# Acyl Carrier Protein: Notes on a Minibinder Interface

The target is bacterial acyl carrier protein.

Target sequence: MDNQEIQNQVFAIISEKLDKKVSEISEKLNKNVSEISLMNDLGADSLDSVELVMGLEEKFDISIEDEKVEELKTIGDIVSYISANITTKG

Starting minibinder, which serves as the reference: PSLPEFLRQLRAFAAEQARLIAPRDVPDVAMFYLQALRILRRDGEGGFAEVRRAMARMRRKVEAFRRQ

Folding the sequences together gives this model.
Amino acid sequence: MDNQEIQNQVFAIISEKLDKKVSEISEKLNKNVSEISLMNDLGADSLDSVELVMGLEEKFDISIEDEKVEELKTIGDIVSYISANITTKG
Amino acid sequence: PSLPEFLRQLRAFAAEQARLIAPRDVPDVAMFYLQALRILRRDGEGGFAEVRRAMARMRRKVEAFRRQ
Repeated sequence: MDNQEIQNQVFAIISEKLDKKVSEISEKLNKNVSEISLMNDLGADSLDSVELVMGLEEKFDISIEDEKVEELKTIGDIVSYISANITTKG
Repeated sequence: PSLPEFLRQLRAFAAEQARLIAPRDVPDVAMFYLQALRILRRDGEGGFAEVRRAMARMRRKVEAFRRQ
């Protein structure tokens, strides 16, 4: 699975969990999708971020370390982490 | 309570603790919530007791901050 496919699936999960159209927000802000902040651009609070992490773990069948959860602030952070961890699952 | 009811209670509890605790300590509430959700994903209703104990610890931490 390449980064574009991972990004597309991450989009879908974030849109569903936060009830937001990420692509529309990216266009309105004139930002690359990878630069979109979960808290600042999508309005996620700390509890929303936890629920999102849980959804990502289930979708991609991975475990996200507690230390990494605090570092995953943008969509780019999430895609990079998942891309690195999916390849180790086999 | 049922698992859906417990999840609603847990989220409400976490939101209240996040509102009451010092802003720099809000990440502690988020970590509590993450760990509680992982217990419930693993054990379902079998995890209620462990989560309730974690809730009691979090409540005591917040109460200690409020007394200062």

Every structure and every binding outcome below is computed from modelled complexes of target and binder; none has been measured.

## Methionine 31 to tyrosine, arginine 38 to alanine

With methionine 31 to tyrosine and arginine 38 to alanine, this binder is predicted to grip the target far worse. The reference stays as it was.

Both positions lie on the binder's helix 2. In the reference, Met31 rests against the target's Asp66. Arg38 does more: it packs on target Met54, forms salt bridges with target Glu57 and Asp66, and hydrogen-bonds to the backbone of target Ile64. The mutant has no reliably modelled placement, so its new contacts cannot be read. Alanine has neither the charge nor the length of arginine, and losing both probably hurts beside two acidic residues. The share owed to Tyr31 is unknown.

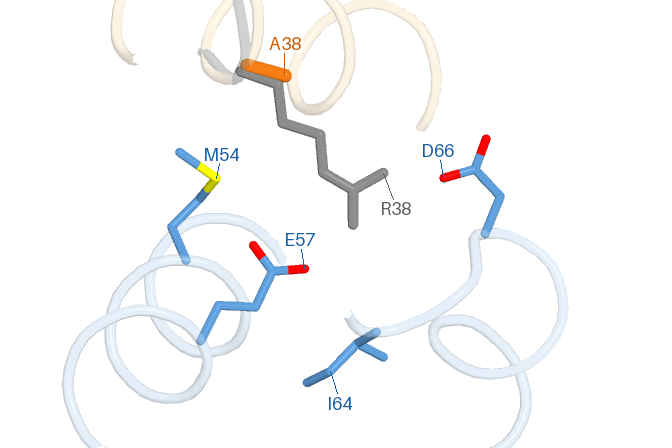
Arginine 38 to alanine, laid onto the earlier design's pose, with the old side chain in gray, the new one in orange and target residues Met54, Glu57, Ile64 and Asp66 in blue. Only one of the repeated predictions is pictured each time, with dashes for its possible hydrogen bonds; the text follows the consensus of the predictions, so the two can differ.

## Arginine 11 to glutamate, arginine 38 to leucine

Introducing arginine 11 to glutamate and arginine 38 to leucine into the binder is predicted to lower its affinity for the target by a large margin. Neither change is kept.

Arg11 sits on helix 1 of the binder and forms salt bridges with target Asp48 and Glu51. Glutamate reverses that charge, so repulsion would be expected where there was attraction. At position 38, leucine could still offer a greasy surface to target Met54, but it cannot form salt bridges with Glu57 and Asp66. The model gives no dependable pose for the pair, so these losses are inferred, and they cannot be weighed separately.

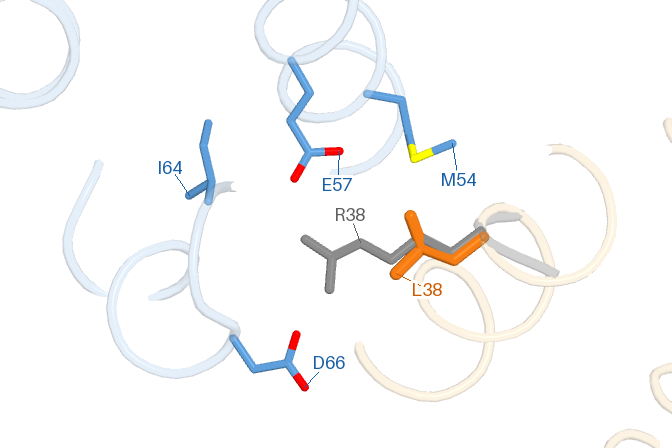
Arginine 38 to leucine, laid onto the earlier design's pose, near target residues Met54, Glu57, Ile64 and Asp66.

## Arginine 11 to tyrosine, arginine 41 to alanine

Binding to the target under arginine 11 to tyrosine and arginine 41 to alanine is predicted to be severely impaired. The reference is unchanged.

Arg41 is on helix 2, where it packs on target Met54 and forms a salt bridge with target Glu57. Arg11, on helix 1, pairs with target Asp48 and Glu51. The mutant therefore gives up two positive charges that face acidic residues, which is a likely reason for the drop. Tyrosine is large and aromatic, but it carries no charge to replace what arginine supplied. Where the new side chains would settle is not clear from the model.

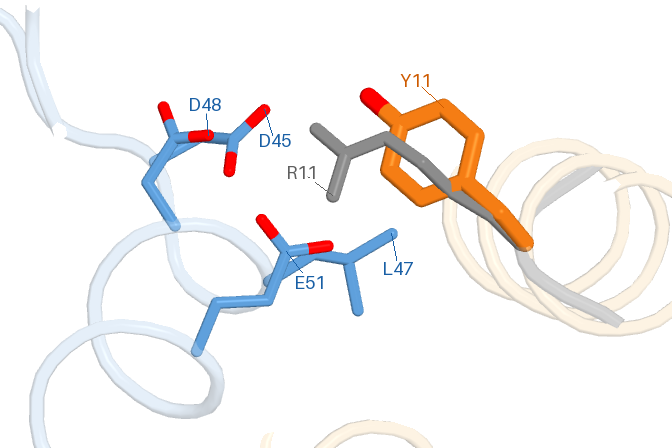
Arginine 11 to tyrosine, laid onto the earlier design's pose, near target residues Asp45, Leu47, Asp48 and Glu51.

## Leucine 34 to isoleucine, arginine 38 to tyrosine

In the variant with leucine 34 to isoleucine and arginine 38 to tyrosine, the interaction with the target is predicted to be greatly weakened. The reference carries on without them.

Leu34, on helix 2, packs on target Val50 and Met54. Isoleucine is just as hydrophobic but branches closer to the backbone, so it presents a different shape. Tyrosine at 38 is bulky and can hydrogen-bond, yet it lacks the positive charge that Arg38 offers to target Glu57 and Asp66. That missing charge is a plausible cause, though the isoleucine may contribute as well. No trustworthy pose is available to divide the blame.

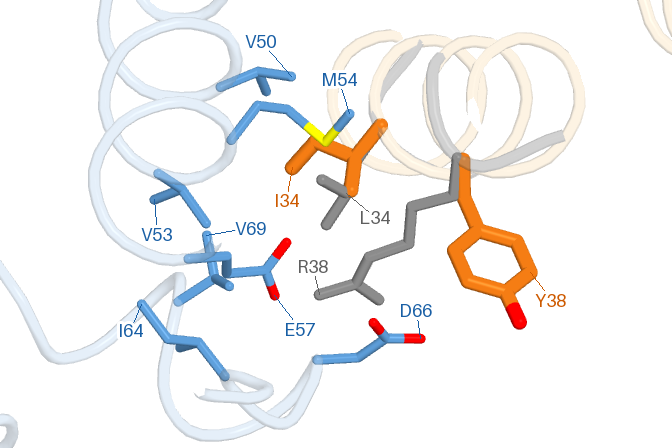
Arginine 38 to tyrosine and leucine 34 to isoleucine, laid onto the earlier design's pose, near target residues Val50, Val53, Met54, Glu57, Ile64, Asp66 and Val69.

## Valine 26 to serine, alanine 30 to tyrosine

Valine 26 to serine with alanine 30 to tyrosine: binding is predicted to deteriorate plainly versus the reference, which is retained.

Here the modelled contacts can be followed. On helix 2, Val26 only grazes target Ser46, and Ser26 has no lasting contact at all. Ala30 touches target Ser46 and Val50 lightly, whereas Tyr30 packs on both and also reaches target Val69. Elsewhere, the binder's Arg41 gains packing on target Glu57, while its Leu34 loses its packing on target Met54.

The mutant thus gains contact at position 30 and is still predicted to bind less well. The lost hydrophobic contact at Leu34 may be part of the price. A larger side chain that touches more of the target is not automatically an improvement.

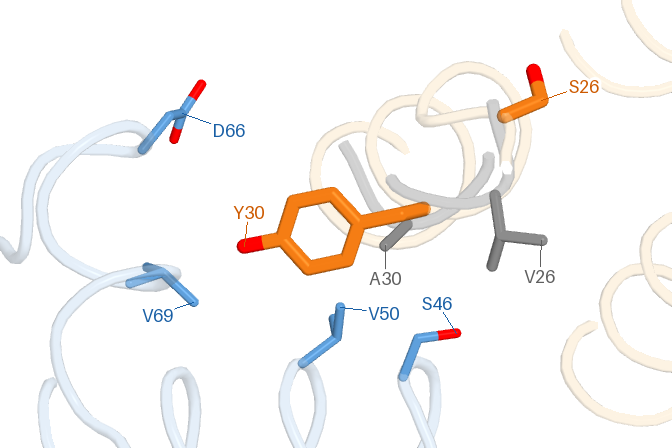
Alanine 30 to tyrosine and valine 26 to serine, near target residues Ser46, Val50, Asp66 and Val69.

## Arginine 11 to tyrosine, arginine 38 to threonine

Once arginine 11 to tyrosine and arginine 38 to threonine are in the sequence, affinity is expected to be far lower. The reference does not change.

Arg11 holds target Asp48 and Glu51 through salt bridges; Arg38 does the same with target Glu57 and Asp66, and also packs on target Met54. Threonine is short and polar, and tyrosine is long and aromatic, but neither is charged. Removing positive charge from both helices at once probably leaves several acidic target residues without partners. The model does not place the mutant with confidence, so any substitute contacts remain unknown.

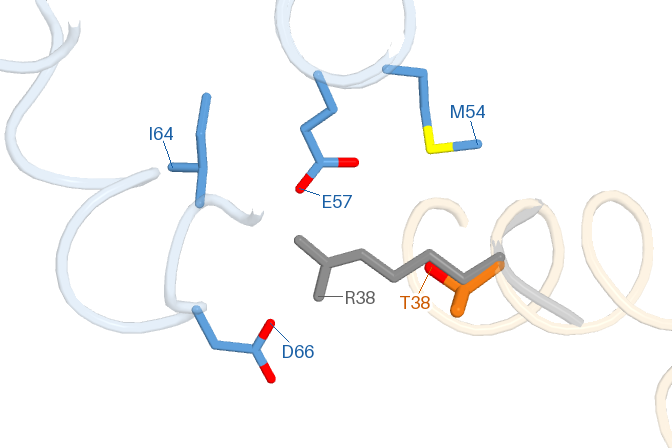
Arginine 38 to threonine, laid onto the earlier design's pose, near target residues Met54, Glu57, Ile64 and Asp66.

## Arginine 11 to asparagine, arginine 41 to lysine

With arginine 11 to asparagine and arginine 41 to lysine, this binder is predicted to grip the target far worse. Both changes are dropped.

The two substitutions differ in kind. Asparagine is polar but neutral, so it cannot keep Arg11's salt bridges to target Asp48 and Glu51. Lysine keeps the positive charge of Arg41, which in the reference pairs with target Glu57 and packs on target Met54. The lost charge at 11 is the simpler explanation, but the mutant does not show whether lysine at 41 would be tolerated alone, and its pose is too uncertain to help.

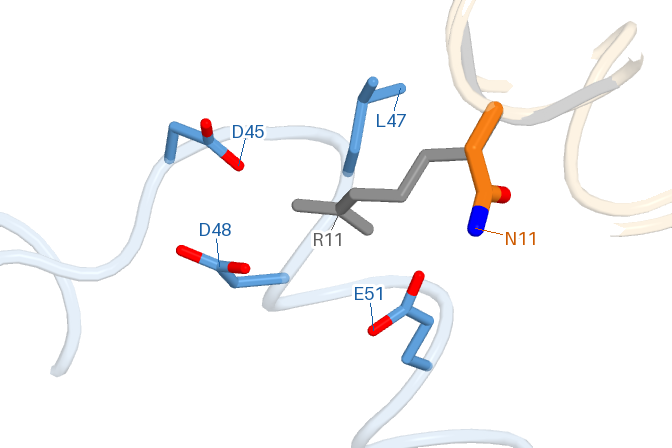
Arginine 11 to asparagine, laid onto the earlier design's pose, near target residues Asp45, Leu47, Asp48 and Glu51.

## Glutamine 35 to histidine, alanine 56 to proline

Introducing glutamine 35 to histidine and alanine 56 to proline into the binder is predicted to raise its affinity for the target, by a clear margin. This mutant becomes the new reference.

Gln35, on helix 2, only brushes target Asp66. His35 packs on that residue and hydrogen-bonds to it, a suitable match between a polar aromatic ring and an acidic side chain. Position 56, on helix 3, has no lasting target contact before or after the change. Arg11 also gains packing on target Leu47. The contacts at 35 offer a likely reason for the gain, but a contribution from Pro56 within the binder cannot be excluded.

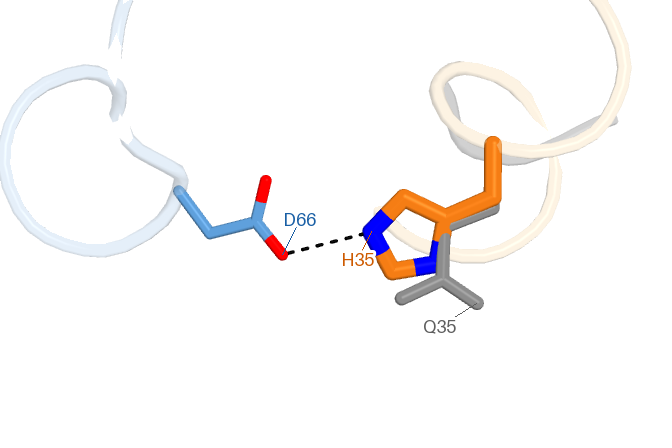
Glutamine 35 to histidine, near target residue Asp66.

## Methionine 31 to arginine, histidine 35 to arginine

Binding to the target under methionine 31 to arginine and histidine 35 to arginine is predicted to be severely impaired. The reference keeps Met31 and His35.

In this reference, Met31 packs on target Asp66 and Val69, and His35 both packs on and hydrogen-bonds to target Asp66. Two arginines would bring positive charge towards an acidic residue, so charge alone would have suggested a benefit. The prediction goes the other way. One possible reason is that arginine is a poor replacement for Met31's hydrophobic surface beside Val69. The mutant's placement is unresolved, and the two changes cannot be separated.

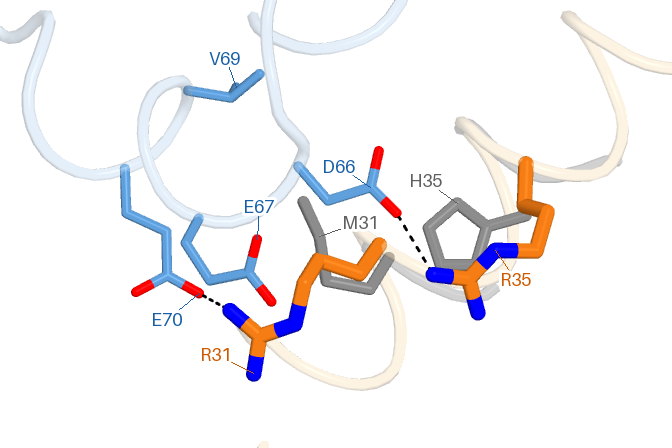
Methionine 31 to arginine and histidine 35 to arginine, near target residues Asp66, Glu67, Val69 and Glu70.

## Alanine 14 to arginine, alanine 15 to phenylalanine

In the variant with alanine 14 to arginine and alanine 15 to phenylalanine, the interaction with the target is predicted to be greatly weakened. The small residues remain in the reference.

Both alanines are on helix 1. Ala14 packs on target Leu47, and Ala15 only skims the same residue. Each replacement is much larger, and Arg14 also puts a charge where a small hydrophobic group met a leucine. Crowding is a reasonable inference, but the model settles on no clear pose that would confirm it or show which change matters more.

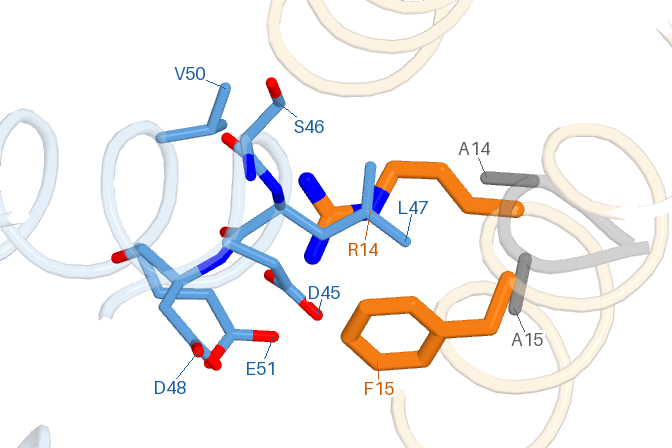
Alanine 14 to arginine and alanine 15 to phenylalanine, laid onto the earlier design's pose, near target residues Asp45, Ser46, Leu47, Asp48, Val50 and Glu51.

## Alanine 30 to valine, leucine 37 to phenylalanine

Alanine 30 to valine with leucine 37 to phenylalanine: binding is predicted to deteriorate sharply versus the reference, which stands.

Ala30 lies lightly against target Ser46, Leu47 and Val50. Leu37, also on helix 2, packs on target Met54. Both replacements stay hydrophobic, so loss of greasy character cannot be the explanation. Size and shape are the likelier issue, since both new side chains are bulkier. With no firm placement for the mutant, it remains open which position is the less forgiving.

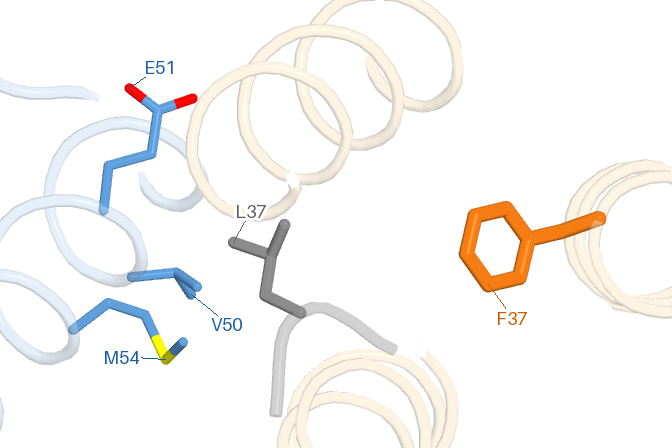
Leucine 37 to phenylalanine, laid onto the earlier design's pose, near target residues Val50, Glu51 and Met54.

## Alanine 30 to glutamate, tyrosine 33 to leucine

Once alanine 30 to glutamate and tyrosine 33 to leucine are in the sequence, affinity is expected to be far lower. The reference is kept.

Tyr33, on helix 2, packs on target Leu47, Val50 and Glu51 and hydrogen-bonds to Glu51. Leucine can be hydrophobic there, but its side chain cannot form that hydrogen bond. Glu30, meanwhile, brings negative charge to a target surface that already has acidic residues nearby. Either effect could weaken binding, and the uncertain pose does not allow a choice between them.

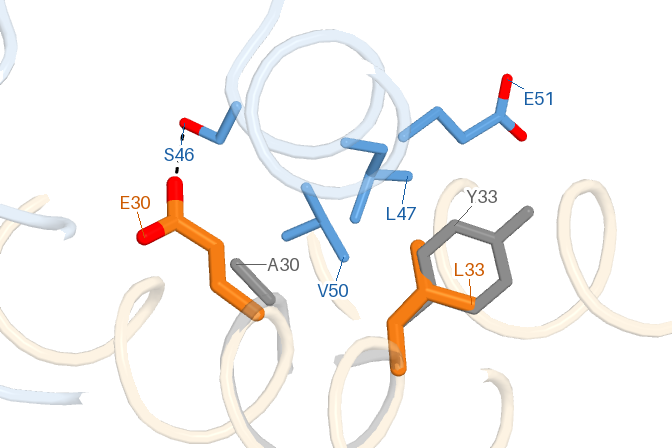
Tyrosine 33 to leucine and alanine 30 to glutamate, near target residues Ser46, Leu47, Val50 and Glu51.

## Leucine 7 to alanine, leucine 10 to valine

With leucine 7 to alanine and leucine 10 to valine, this binder is predicted to grip the target clearly better. The mutant becomes the reference.

Both positions are on helix 1, and neither has a lasting contact with the target before or after the change. Both side chains become smaller while staying nonpolar. The interface contacts do not explain the gain. An effect within the binder itself is possible, but nothing here demonstrates one.

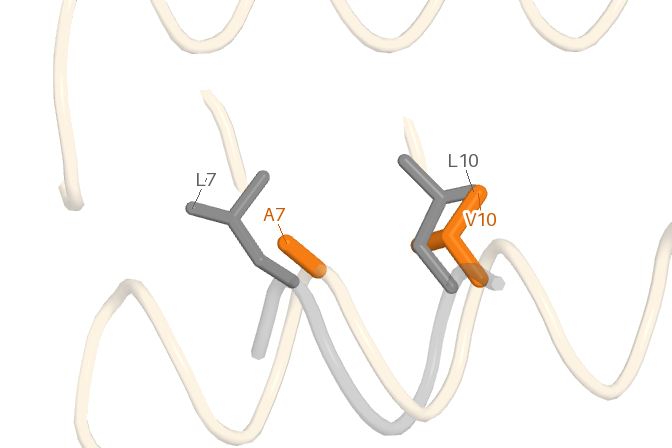
Leucine 7 to alanine and leucine 10 to valine, with no target residue close enough to be drawn.

## Arginine 11 to lysine, leucine 37 to isoleucine

Introducing arginine 11 to lysine and leucine 37 to isoleucine into the binder is predicted to lower its affinity for the target by a large margin. The reference retains Arg11 and Leu37.

Arg11 now forms salt bridges with target Asp45, Asp48 and Glu51 and packs on target Leu47. Lysine keeps the charge, and isoleucine keeps the hydrophobic character that Leu37 presents to target Met54. These are conservative changes on paper, yet together they are predicted to be costly. Lysine's single charged amine may serve several acidic partners less well than arginine's broader charged group. The altered shape at 37 is an equally open possibility.

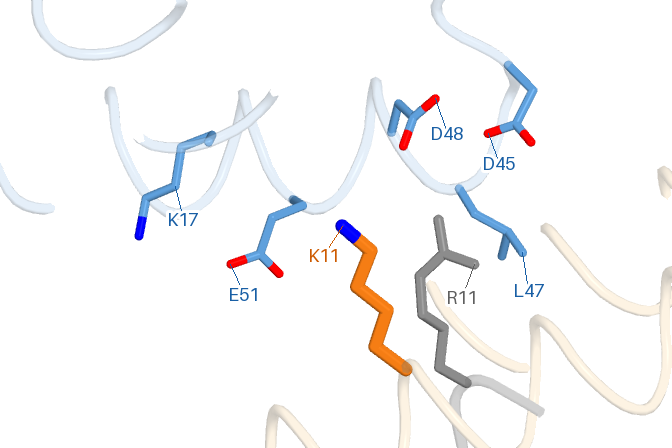
Arginine 11 to lysine, near target residues Lys17, Asp45, Leu47, Asp48 and Glu51.

## Leucine 37 to valine, arginine 38 to methionine

Binding to the target under leucine 37 to valine and arginine 38 to methionine is predicted to be severely impaired. Neither change is adopted.

Valine is smaller than leucine and may fill less of the space against target Met54. Methionine is long and flexible, so it might keep some of Arg38's packing on Met54, but it has no charge for target Glu57 and Asp66. The lost salt bridges are a likely cause, with the change at 37 as a possible partner. The model leaves the mutant's real contacts undetermined.

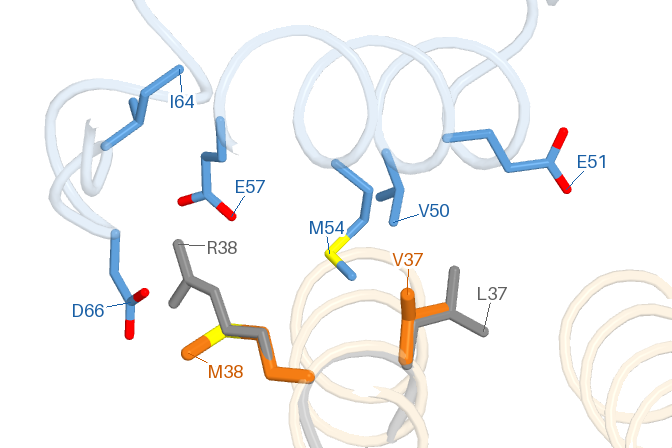
Arginine 38 to methionine and leucine 37 to valine, laid onto the earlier design's pose, near target residues Val50, Glu51, Met54, Glu57, Ile64 and Asp66.

## Leucine 34 to glutamate, arginine 38 to asparagine

In the variant with leucine 34 to glutamate and arginine 38 to asparagine, the interaction with the target is predicted to be greatly weakened. The reference remains in place.

Leu34 packs on target Val50 and Met54, both hydrophobic. Glutamate puts a negative charge there, while asparagine removes the positive charge that Arg38 directs at target Glu57 and Asp66. Both changes run against the character of the neighbouring target surface, which probably accounts for the loss, though not for how it divides between them.

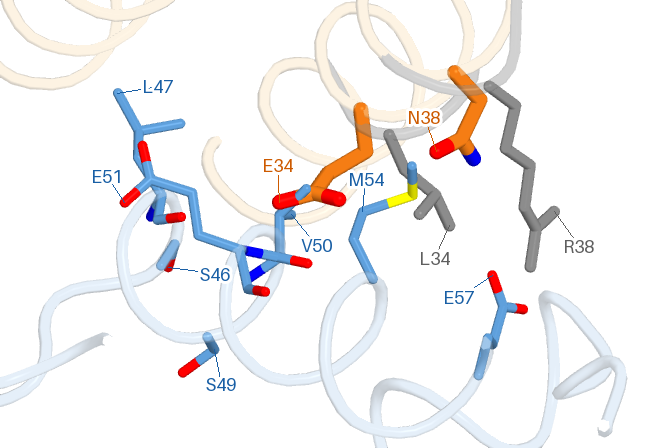
Arginine 38 to asparagine and leucine 34 to glutamate, laid onto the earlier design's pose, near target residues Ser46, Leu47, Ser49, Val50, Glu51, Met54 and Glu57.

## The final design

The overall best is the reference that carries histidine 35, proline 56, alanine 7 and valine 10. It is predicted to bind far better than the starting design.

Final sequence: PSLPEFARQVRAFAAEQARLIAPRDVPDVAMFYLHALRILRRDGEGGFAEVRRAMPRMRRKVEAFRRQ

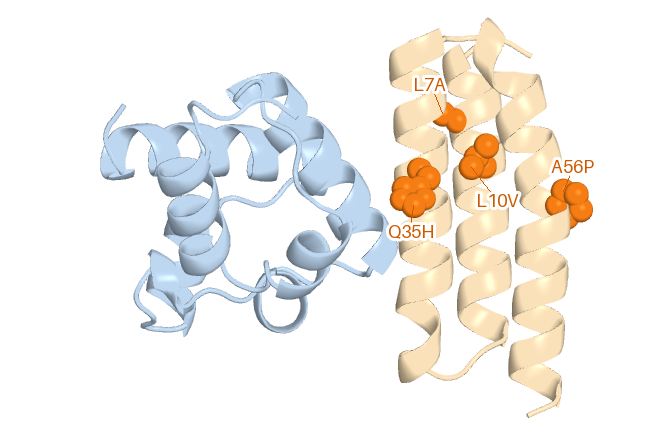
The whole final complex, with the target in pale blue, the binder in pale orange and the side chains that differ from the start as orange spheres.

## What this target wants from a binder

The predictions favor a binder whose positive charges answer the target's acidic residues, with compact hydrophobic side chains between them. Arg11 faces target Asp45, Asp48 and Glu51; Arg38 and Arg41 face Glu57, and Arg38 also reaches Asp66. No replacement tried at these three positions was predicted to help. At 38, every substitute was uncharged. Lysine at 11 and at 41 also appeared only in losing mutants, so charge alone may not suffice, but each change had a companion and the doubt stays.

Between the charges, the target offers Leu47, Val50 and Met54. The predictions favor keeping Leu34 and Leu37 against this surface, Tyr33 for its packing and its hydrogen bond to Glu51, and small alanines at 14 and 30. Bulk at 30 brought extra contact without a predicted gain, and negative charge at 11, 30 or 34 appeared only in mutants predicted to bind far worse.

Near target Asp66, the favored pair is Met31 with His35; adding arginine at both was predicted to be harmful. Finally, positions 7, 10 and 56 show that changes away from the interface can accompany a predicted gain. They deserve testing, one at a time where possible, because paired changes leave the credit unsettled.